# A helical minibinder for the MHD2 domain of unc-13 homolog D

A phenylalanine near the start of the target chain lay against aliphatic and aromatic side chains from two binder helices. Around it stretched a largely helical surface, with hydrophobic patches interspersed among glutamates and asparagines. The target was the MHD2 domain of human protein unc-13 homolog D, and the 92-residue binder engaged it with three helices.

Target sequence: EDAILPLMKFLEVELCYMNTNLVQENFSSLLTLLWTHTLTVLVEAAASQRSSSLASNRLKIALQNLEICFHAEGCGLPPKALHTATFQALQRDLELQAASSRELIRKY

Starting binder: SREERDEEEEEERYRYILRELERINRENGSVAVKVYIKLFKILYPILKKVRKLAIKERRARGGRPGRERARRSRRSFRIAYERVIRRARRNN

Folding the sequences together gives this model.
């Protein structure tokens, strides 16, 4: 069972409620705040797990899934708002960490 | 009051979801599961506070959300949720 599912069910209920009850500007500001916290948590996790390509790959998948959640098929943040400098640096870091262990093993 | 019942229901939802996440972490924990737990603990109090503000904002406007907007929103979030479920099943 995928652990993102309980979190997703929570976010679906809450974000749908906020989208319908906040004016659009406040809803967008809320999503940006939540996304900033999300990226911060992922950056911290990535920094603590640099030695494991498995962990980096799992964090890469988590970033992808959370991006889908916050985009919400166009009801959430647009890609321009999701793909901040922090997002881009994190994505590059996770790709490198996931690949570097495979490259090292392959060379031996 | 209705506000008190709503807060009790919200606290029950929080505890339920946290127990589910912690159960998954015990059974098959990973860095991703730990991230989801940490994120839930951070996002829940923010959303609880904003929910109170959203109620005040709606009452000040004297309006109800439109049925079309609510329906479209539910549909979009559900589709995103279903995409994540499909990805999880393919990786298992």
């Amino acid at each position: 069972e995928d652990a993102i599912l309980p979190l997703m069910k929570f976010l679906e209920v809450e974000l749908c409620y906020m989208n319908t009850n906040l004016v659009q500007e406040n809803f967008s500001s809320l999503l940006t705040l939540l996304w900033t916290h999300t990226l911060t948590v992922l950056v911290e996790a990535a920094a603590s797990q640099r030695s494991s390509s498995l962990a980096s790959n799992r964090l890469k998948i988590a970033l992808q899934n959370l991006e889908i959640c916050f985009h919400a098929e166009g009801c959430g943040l647009p890609p321009k708002a999701l793909h901040t400098a922090t997002f881009q640096a994190l994505q590059r870091d996770l790709e490198l960490q996931a690949a570097s262990s495979r490259e090292l093993i392959r060379k031996y | 009051s209705r506000e008190e019942r709503d807060e009790e229901e919200e606290e029950e939802r929080y505890r339920y979801i946290l127990r589910e996440l912690e159960r998954i972490n015990r059974e098959n924990g990973s860095v991703a599961v730990k991230v989801y737990i940490k994120l839930f603990k951070i996002l829940y109090p923010i959303l609880k506070k904003v929910r109170k503000l959203a109620i005040k904002e709606r009452r000040a406007r004297g309006g109800r959300p439109g049925r079309e907007r609510a329906r479209r929103s539910r549909r979009s979030f559900r589709i995103a949720y279903e995409r994540v479920i499909r990805r999880a099943r393919r990786n298992n």

All structures and binding effects described here were computed, and none was measured. Each candidate was compared with its parent, the best design up to that point.

## Arginine 51 to histidine and arginine 83 to tryptophan

With arginine 51 changed to histidine and arginine 83 to tryptophan, the complex was predicted to be about as stable as before. Binder His51 replaced a salt bridge to target Glu14 with a hydrogen bond and touched target Tyr17 and Met18. Binder Trp83 stayed against target Ile68 but lost the bridge to Glu73. Neither ion pair appeared indispensable, and the parent was kept.

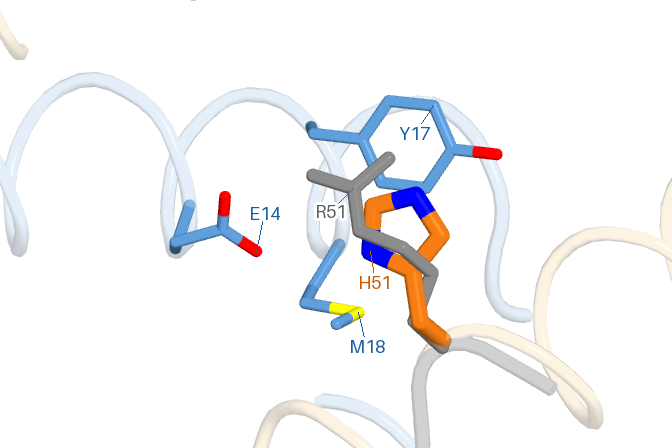
Arginine 51 (gray) to histidine (orange) is shown with target Glu14, Tyr17 and Met18 (blue). Here and below, any dashes link polar atoms that lie close in one sampled model; the discussion ignores those that don't recur across predictions.

## Isoleucine 24 to leucine and arginine 78 to tyrosine

Isoleucine 24 to leucine with arginine 78 to tyrosine counted as neutral for predicted binding. Leucine covered target Ala3 and Pro6 as its isomer had, while tyrosine only grazed target Glu12, formerly a salt-bridge partner. Neither substitution was retained.

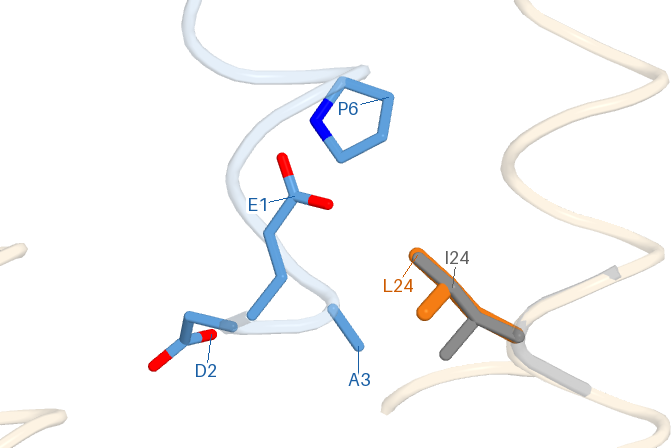
Isoleucine 24 to leucine is shown with target Glu1, Asp2, Ala3 and Pro6.

## Arginine 87 to serine

For arginine 87 to serine, the model returned essentially unaltered binding. Arginine had hydrogen-bonded to target Gln64 and Asn65 and leaned on Ile68. Serine preserved only the bond to Asn65, suggesting that the longer reach added little. The parent stood.

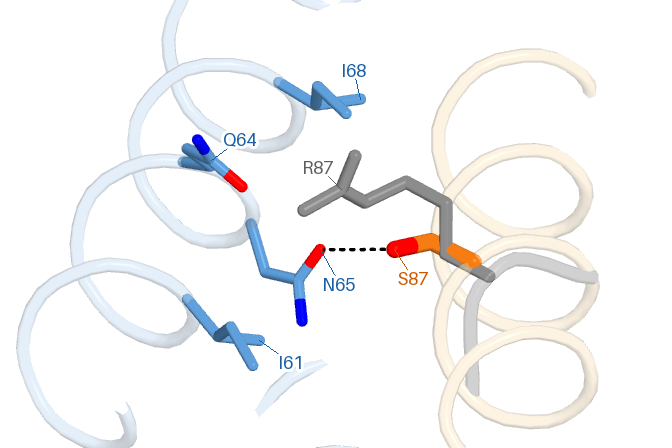
Arginine 87 to serine is shown with target Ile61, Gln64, Asn65 and Ile68.

## Proline 65 to histidine and alanine 70 to tryptophan

In this binder, proline 65 to histidine with alanine 70 to tryptophan did not appreciably alter computed binding. The binder's loop residue 65 lost its hold on target Thr20, while the indole on helix 3 covered target Cys16 and Thr20, which alanine had scarcely reached. Loss and gain may have balanced, and the pair was set aside.

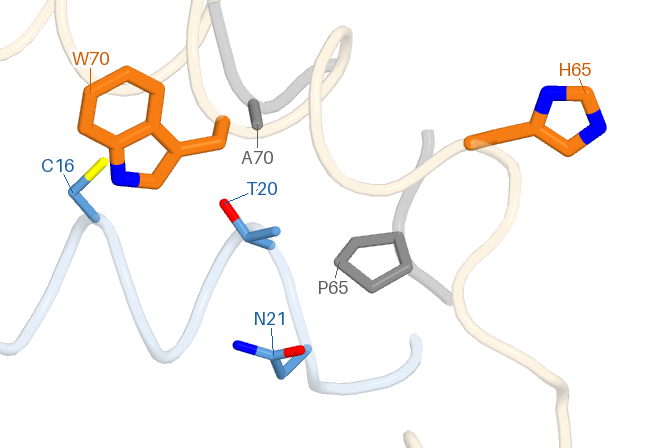
Alanine 70 to tryptophan and proline 65 to histidine are shown with target Cys16, Thr20 and Asn21.

## Phenylalanine 40 to tyrosine and arginine 61 to threonine

Given phenylalanine 40 to tyrosine and arginine 61 to threonine, the complex was expected to be slightly less stable, so the parent stayed. Tyrosine still met target Leu7 and Phe10, but brought a hydroxyl to a nonpolar patch. Threonine lost arginine's hydrogen bond to the backbone of target Asn21. Either change could have carried the cost.

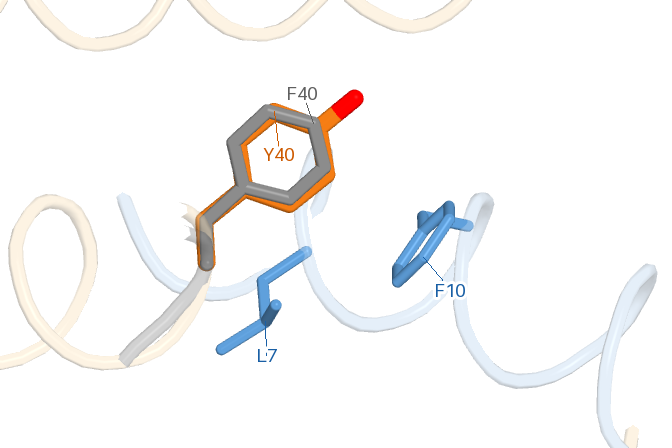
Phenylalanine 40 to tyrosine is shown with target Leu7 and Phe10.

## Lysine 38 to asparagine and serine 76 to phenylalanine

The computed verdict on lysine 38 to asparagine with serine 76 to phenylalanine was neutral. Asparagine gave up a salt bridge to target Glu44 and most of the contact with Val41. Phenylalanine reached target Glu73 as well as Cys75, possibly compensating. Neither was adopted.

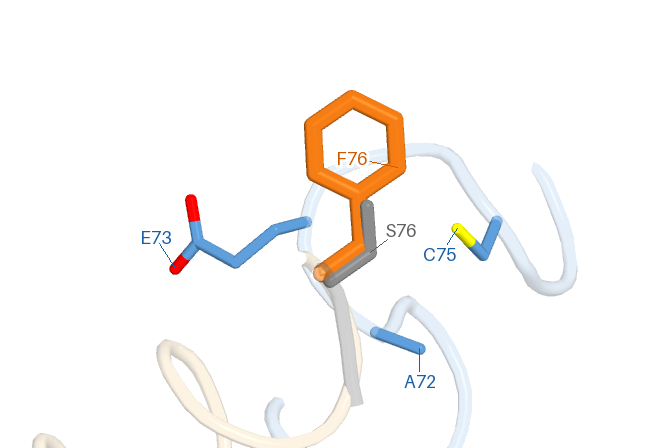
Serine 76 to phenylalanine is shown with target Ala72, Glu73 and Cys75.

## Serine 76 to glycine and phenylalanine 77 to tyrosine

Modelling serine 76 to glycine with phenylalanine 77 to tyrosine gave improved binding, and this candidate became the parent. Glycine largely withdrew from target Cys75. Tyrosine kept the ring's contacts with target Leu15, Cys16 and Ala72 and added Glu12. Removing a side chain may have let binder helix 3 settle more comfortably, but the two effects were not separated.

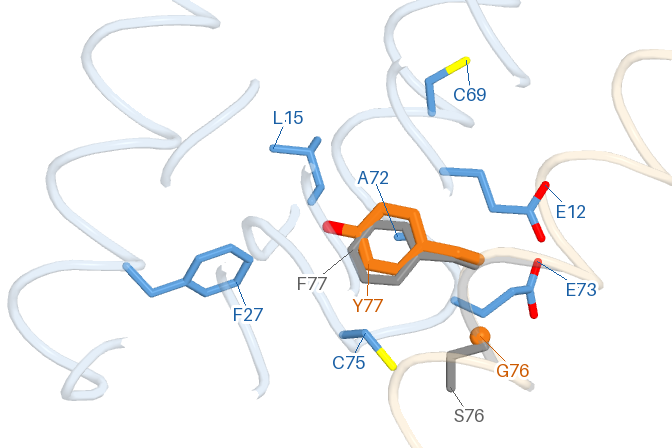
Phenylalanine 77 to tyrosine and serine 76 to glycine are shown with target Glu12, Leu15, Ala72, Glu73 and Cys75.

## Phenylalanine 40 to leucine

In this binder, phenylalanine 40 to leucine slightly boosted predicted binding and was carried forward. Leucine met the same target residues, Leu7 and Phe10, while nearby packing shifted: binder Tyr14 gained contact with target Phe10 and binder Leu47 lost it. The patch apparently needed no ring at position 40, and a smaller aliphatic group may have fitted more easily.

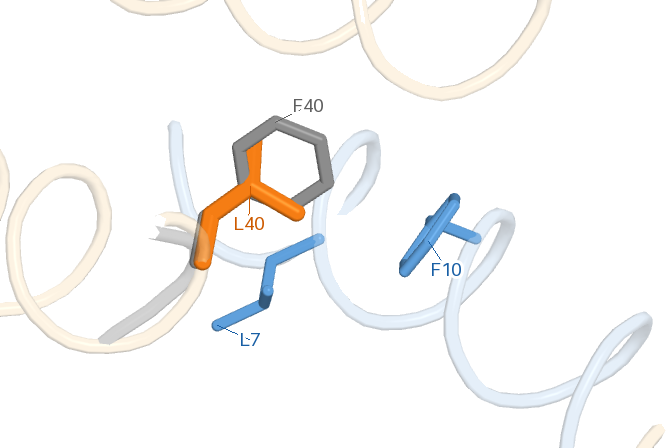
Phenylalanine 40 to leucine is shown with target Leu7 and Phe10.

## Serine 30 to arginine and arginine 58 to valine

Once the binder's serine 30 became arginine and its arginine 58 became valine, the modelled complex was less stable. Binder Ser30 had rested against the target's own Arg58, so the substitution brought two positive charges together. Binder Val58 made firmer contact with target Asn21 than its predecessor had. Repulsion was the likelier cause, though it was not isolated, and both substitutions were dropped.

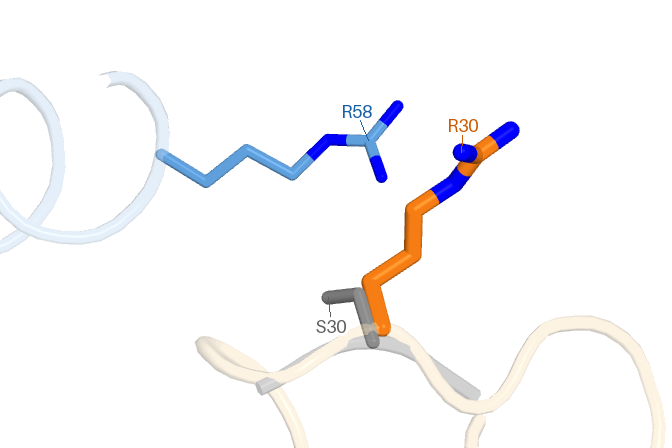
Serine 30 to arginine is shown with target Arg58.

## Leucine 43 to phenylalanine and tyrosine 77 to phenylalanine

Leucine 43 to phenylalanine with tyrosine 77 to phenylalanine was a narrow winner in predicted binding, and both entered the parent. Leucine had touched only target Leu34, whereas binder Phe43 also reached target Leu11 and Phe70, plausibly filling a hydrophobic recess. The restored binder Phe77 kept all of tyrosine's partners, including target Glu12, suggesting that the hydroxyl was dispensable.

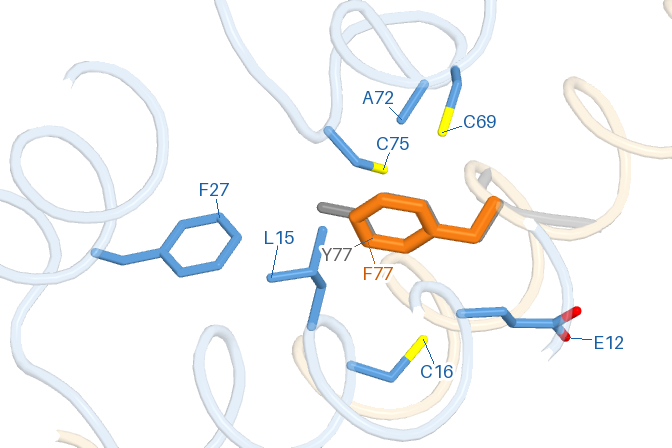
Tyrosine 77 to phenylalanine is shown with target Glu12, Leu15, Cys16 and Ala72.

## Glutamate 57 to asparagine

For glutamate 57 to asparagine, the model reported impaired binding. Glutamate had lain against target Leu22 and Val23 and hydrogen-bonded to Asn26 and the Val23 backbone. Asparagine, shorter by a methylene and uncharged, made neither bond. The carboxylate's reach probably anchored this end of binder helix 2, and it was retained.

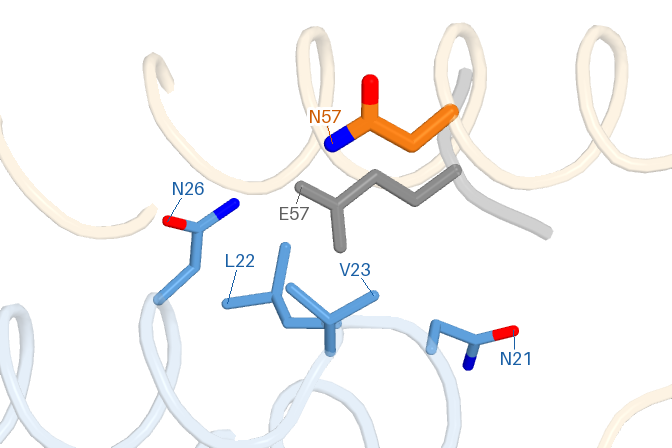
Glutamate 57 to asparagine is shown with target Asn21, Leu22, Val23 and Asn26.

## Arginine 83 to leucine

Arginine 83 to leucine left this binder's predicted affinity about the same and was not kept. Leucine maintained contact with target Ile68 without the salt bridge to Glu73. As with the earlier tryptophan, nonpolar contact seemed sufficient here.

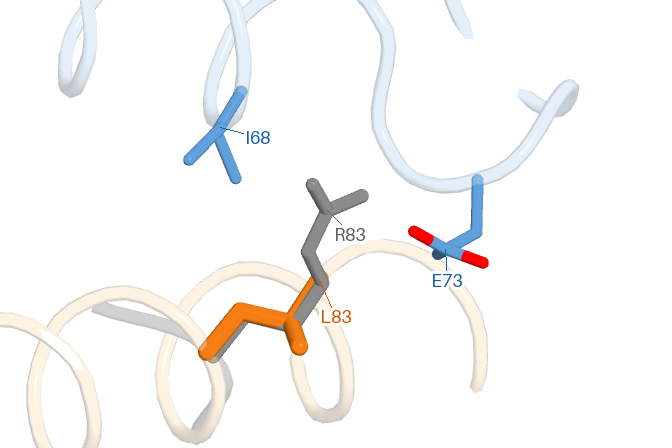
Arginine 83 to leucine is shown with target Ile68 and Glu73.

## Glutamate 10 to phenylalanine and isoleucine 17 to alanine

With glutamate 10 changed to phenylalanine and isoleucine 17 to alanine, the complex was computed to be about as stable as before. The new ring removed a negative charge near target Glu14 and met target Phe10. Alanine, however, surrendered most of isoleucine's contact with target Pro6 and Phe10. These effects may have cancelled, and the parent remained.

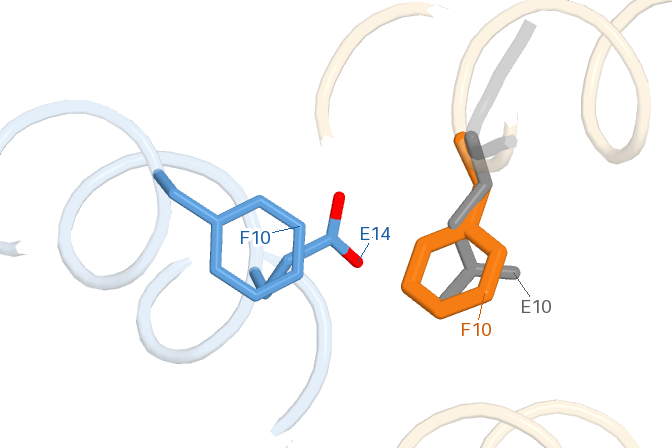
Glutamate 10 to phenylalanine is shown with target Phe10 and Glu14.

## Valine 84 to glutamine

Valine 84 to glutamine was a loser for predicted binding and was discarded. Valine had nestled among target Leu5, Met8, Asn65 and Ile68. Glutamine kept only Ile68 and hydrogen-bonded to the backbone of target Cys69, while contacts shifted as far away as binder helix 1. The new bond apparently could not repay the loss of compact hydrophobic packing.

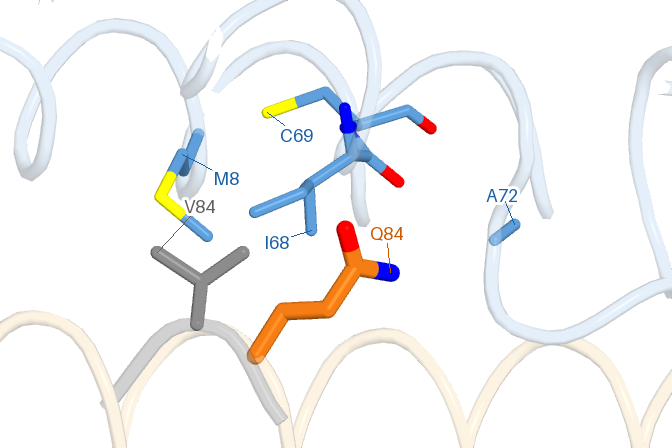
Valine 84 to glutamine is shown with target Met8, Ile68, Cys69 and Ala72, the old binder overlaid on the new pose.

## Serine 73 to tryptophan

The calculation for serine 73 to tryptophan indicated essentially unchanged binding. Tryptophan exchanged a hydrogen bond to target Asn19 for broad contact with target Leu15, Cys16, Phe27, Ala72 and Cys75. The contacts alone did not explain why so much added packing brought no benefit. Serine stayed.

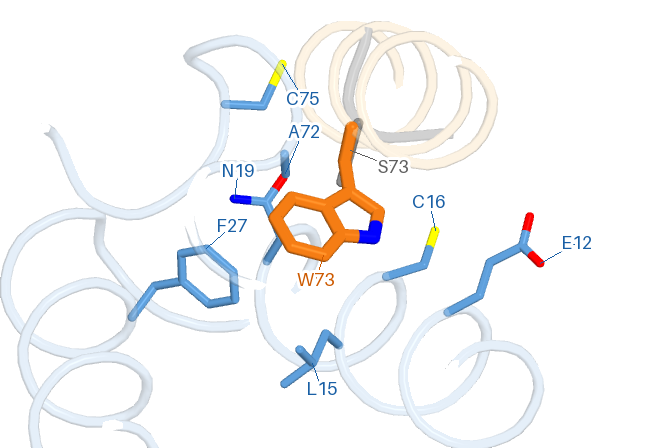
Serine 73 to tryptophan is shown with target Leu15, Cys16, Asn19, Phe27, Ala72 and Cys75.

## Glutamate 10 to phenylalanine and isoleucine 79 to glycine

In this binder, glutamate 10 to phenylalanine with isoleucine 79 to glycine slightly strengthened modelled binding, and both were kept. The ring again lay against target Phe10 and Glu14, while glycine nearly abandoned isoleucine's contact with target Glu73. Relief of charge repulsion may have paid off with binder Ile17 intact, although glycine could also have contributed.

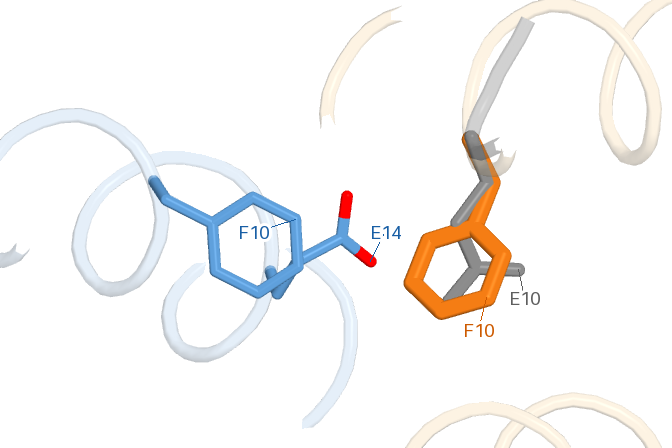
Glutamate 10 to phenylalanine is shown beside target Phe10 and Glu14.

## Isoleucine 17 to alanine and valine 50 to alanine

After isoleucine 17 to alanine and valine 50 to alanine, the complex was expected to be about as stable as its parent's. Binder Ala17 lost target Pro6 but held target Phe10, and binder Ala50 lost target Leu22 but held Met18 and Leu30. Binder Glu20 and Ile24 picked up target Pro6, perhaps cushioning the loss. Neither substitution was adopted.

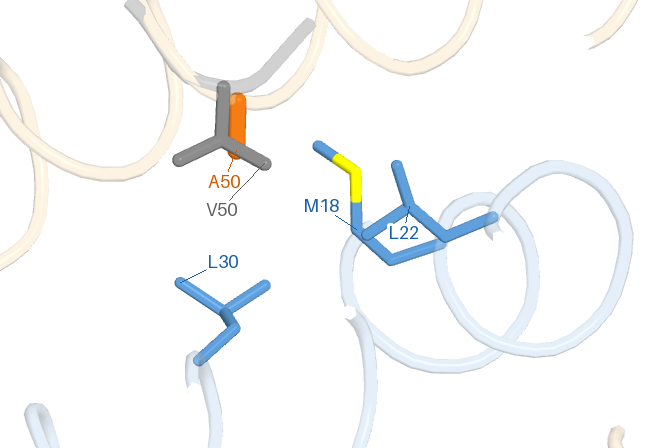
Valine 50 to alanine is shown with target Met18, Leu22 and Leu30.

## The resulting design

The best design was the candidate that introduced glutamate 10 to phenylalanine and isoleucine 79 to glycine. It also inherited phenylalanine 40 to leucine, leucine 43 to phenylalanine and serine 76 to glycine, with position 77 back at phenylalanine. Its predicted binding ranked far above the starting binder's, and its interface was modelled with confidence.

Final binder: SREERDEEEFEERYRYILRELERINRENGSVAVKVYIKLLKIFYPILKKVRKLAIKERRARGGRPGRERARRSRRGFRGAYERVIRRARRNN

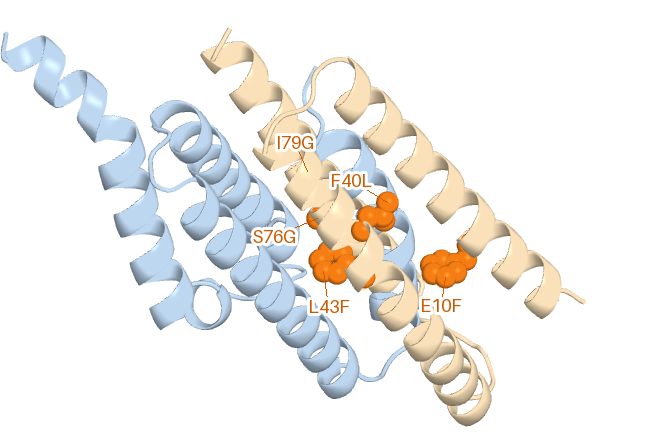
The final complex is shown with the target pale blue, the binder pale orange and the side chains that differ from the start as orange spheres.

## What the target wants from a binder

The predictions favored a hydrophobic face along binder helix 2. There Tyr36, Leu39 and an aliphatic Leu40 gathered around target Leu7, and an aromatic residue at 43 reached target Leu11, Leu34 and Phe70. Binder helix 1 covered target Phe10, with a nonpolar ring at binder position 10 in the best design. On helix 3, the favored arrangement combined a ring at 77 and a compact hydrophobic residue at 84 with glycines at 76 and 79, although neither glycine was tested alone.

Among polar contacts, the predictions most clearly supported binder Glu57, long enough to bond to target Asn26 and the Val23 backbone. Salt bridges from binder positions 38, 51, 78 and 83 appeared replaceable, and candidates with extra bulk at 70, 73 or 76 gained nothing. The predictions argued against a shorter, neutral residue at 57 and a longer, polar one at 84. Less certainly, because the evidence came from paired substitutions, they disfavored a positive charge at binder position 30 beside target Arg58, and a hydroxyl at 40 combined with loss of binder Arg61's hydrogen bond to the target backbone.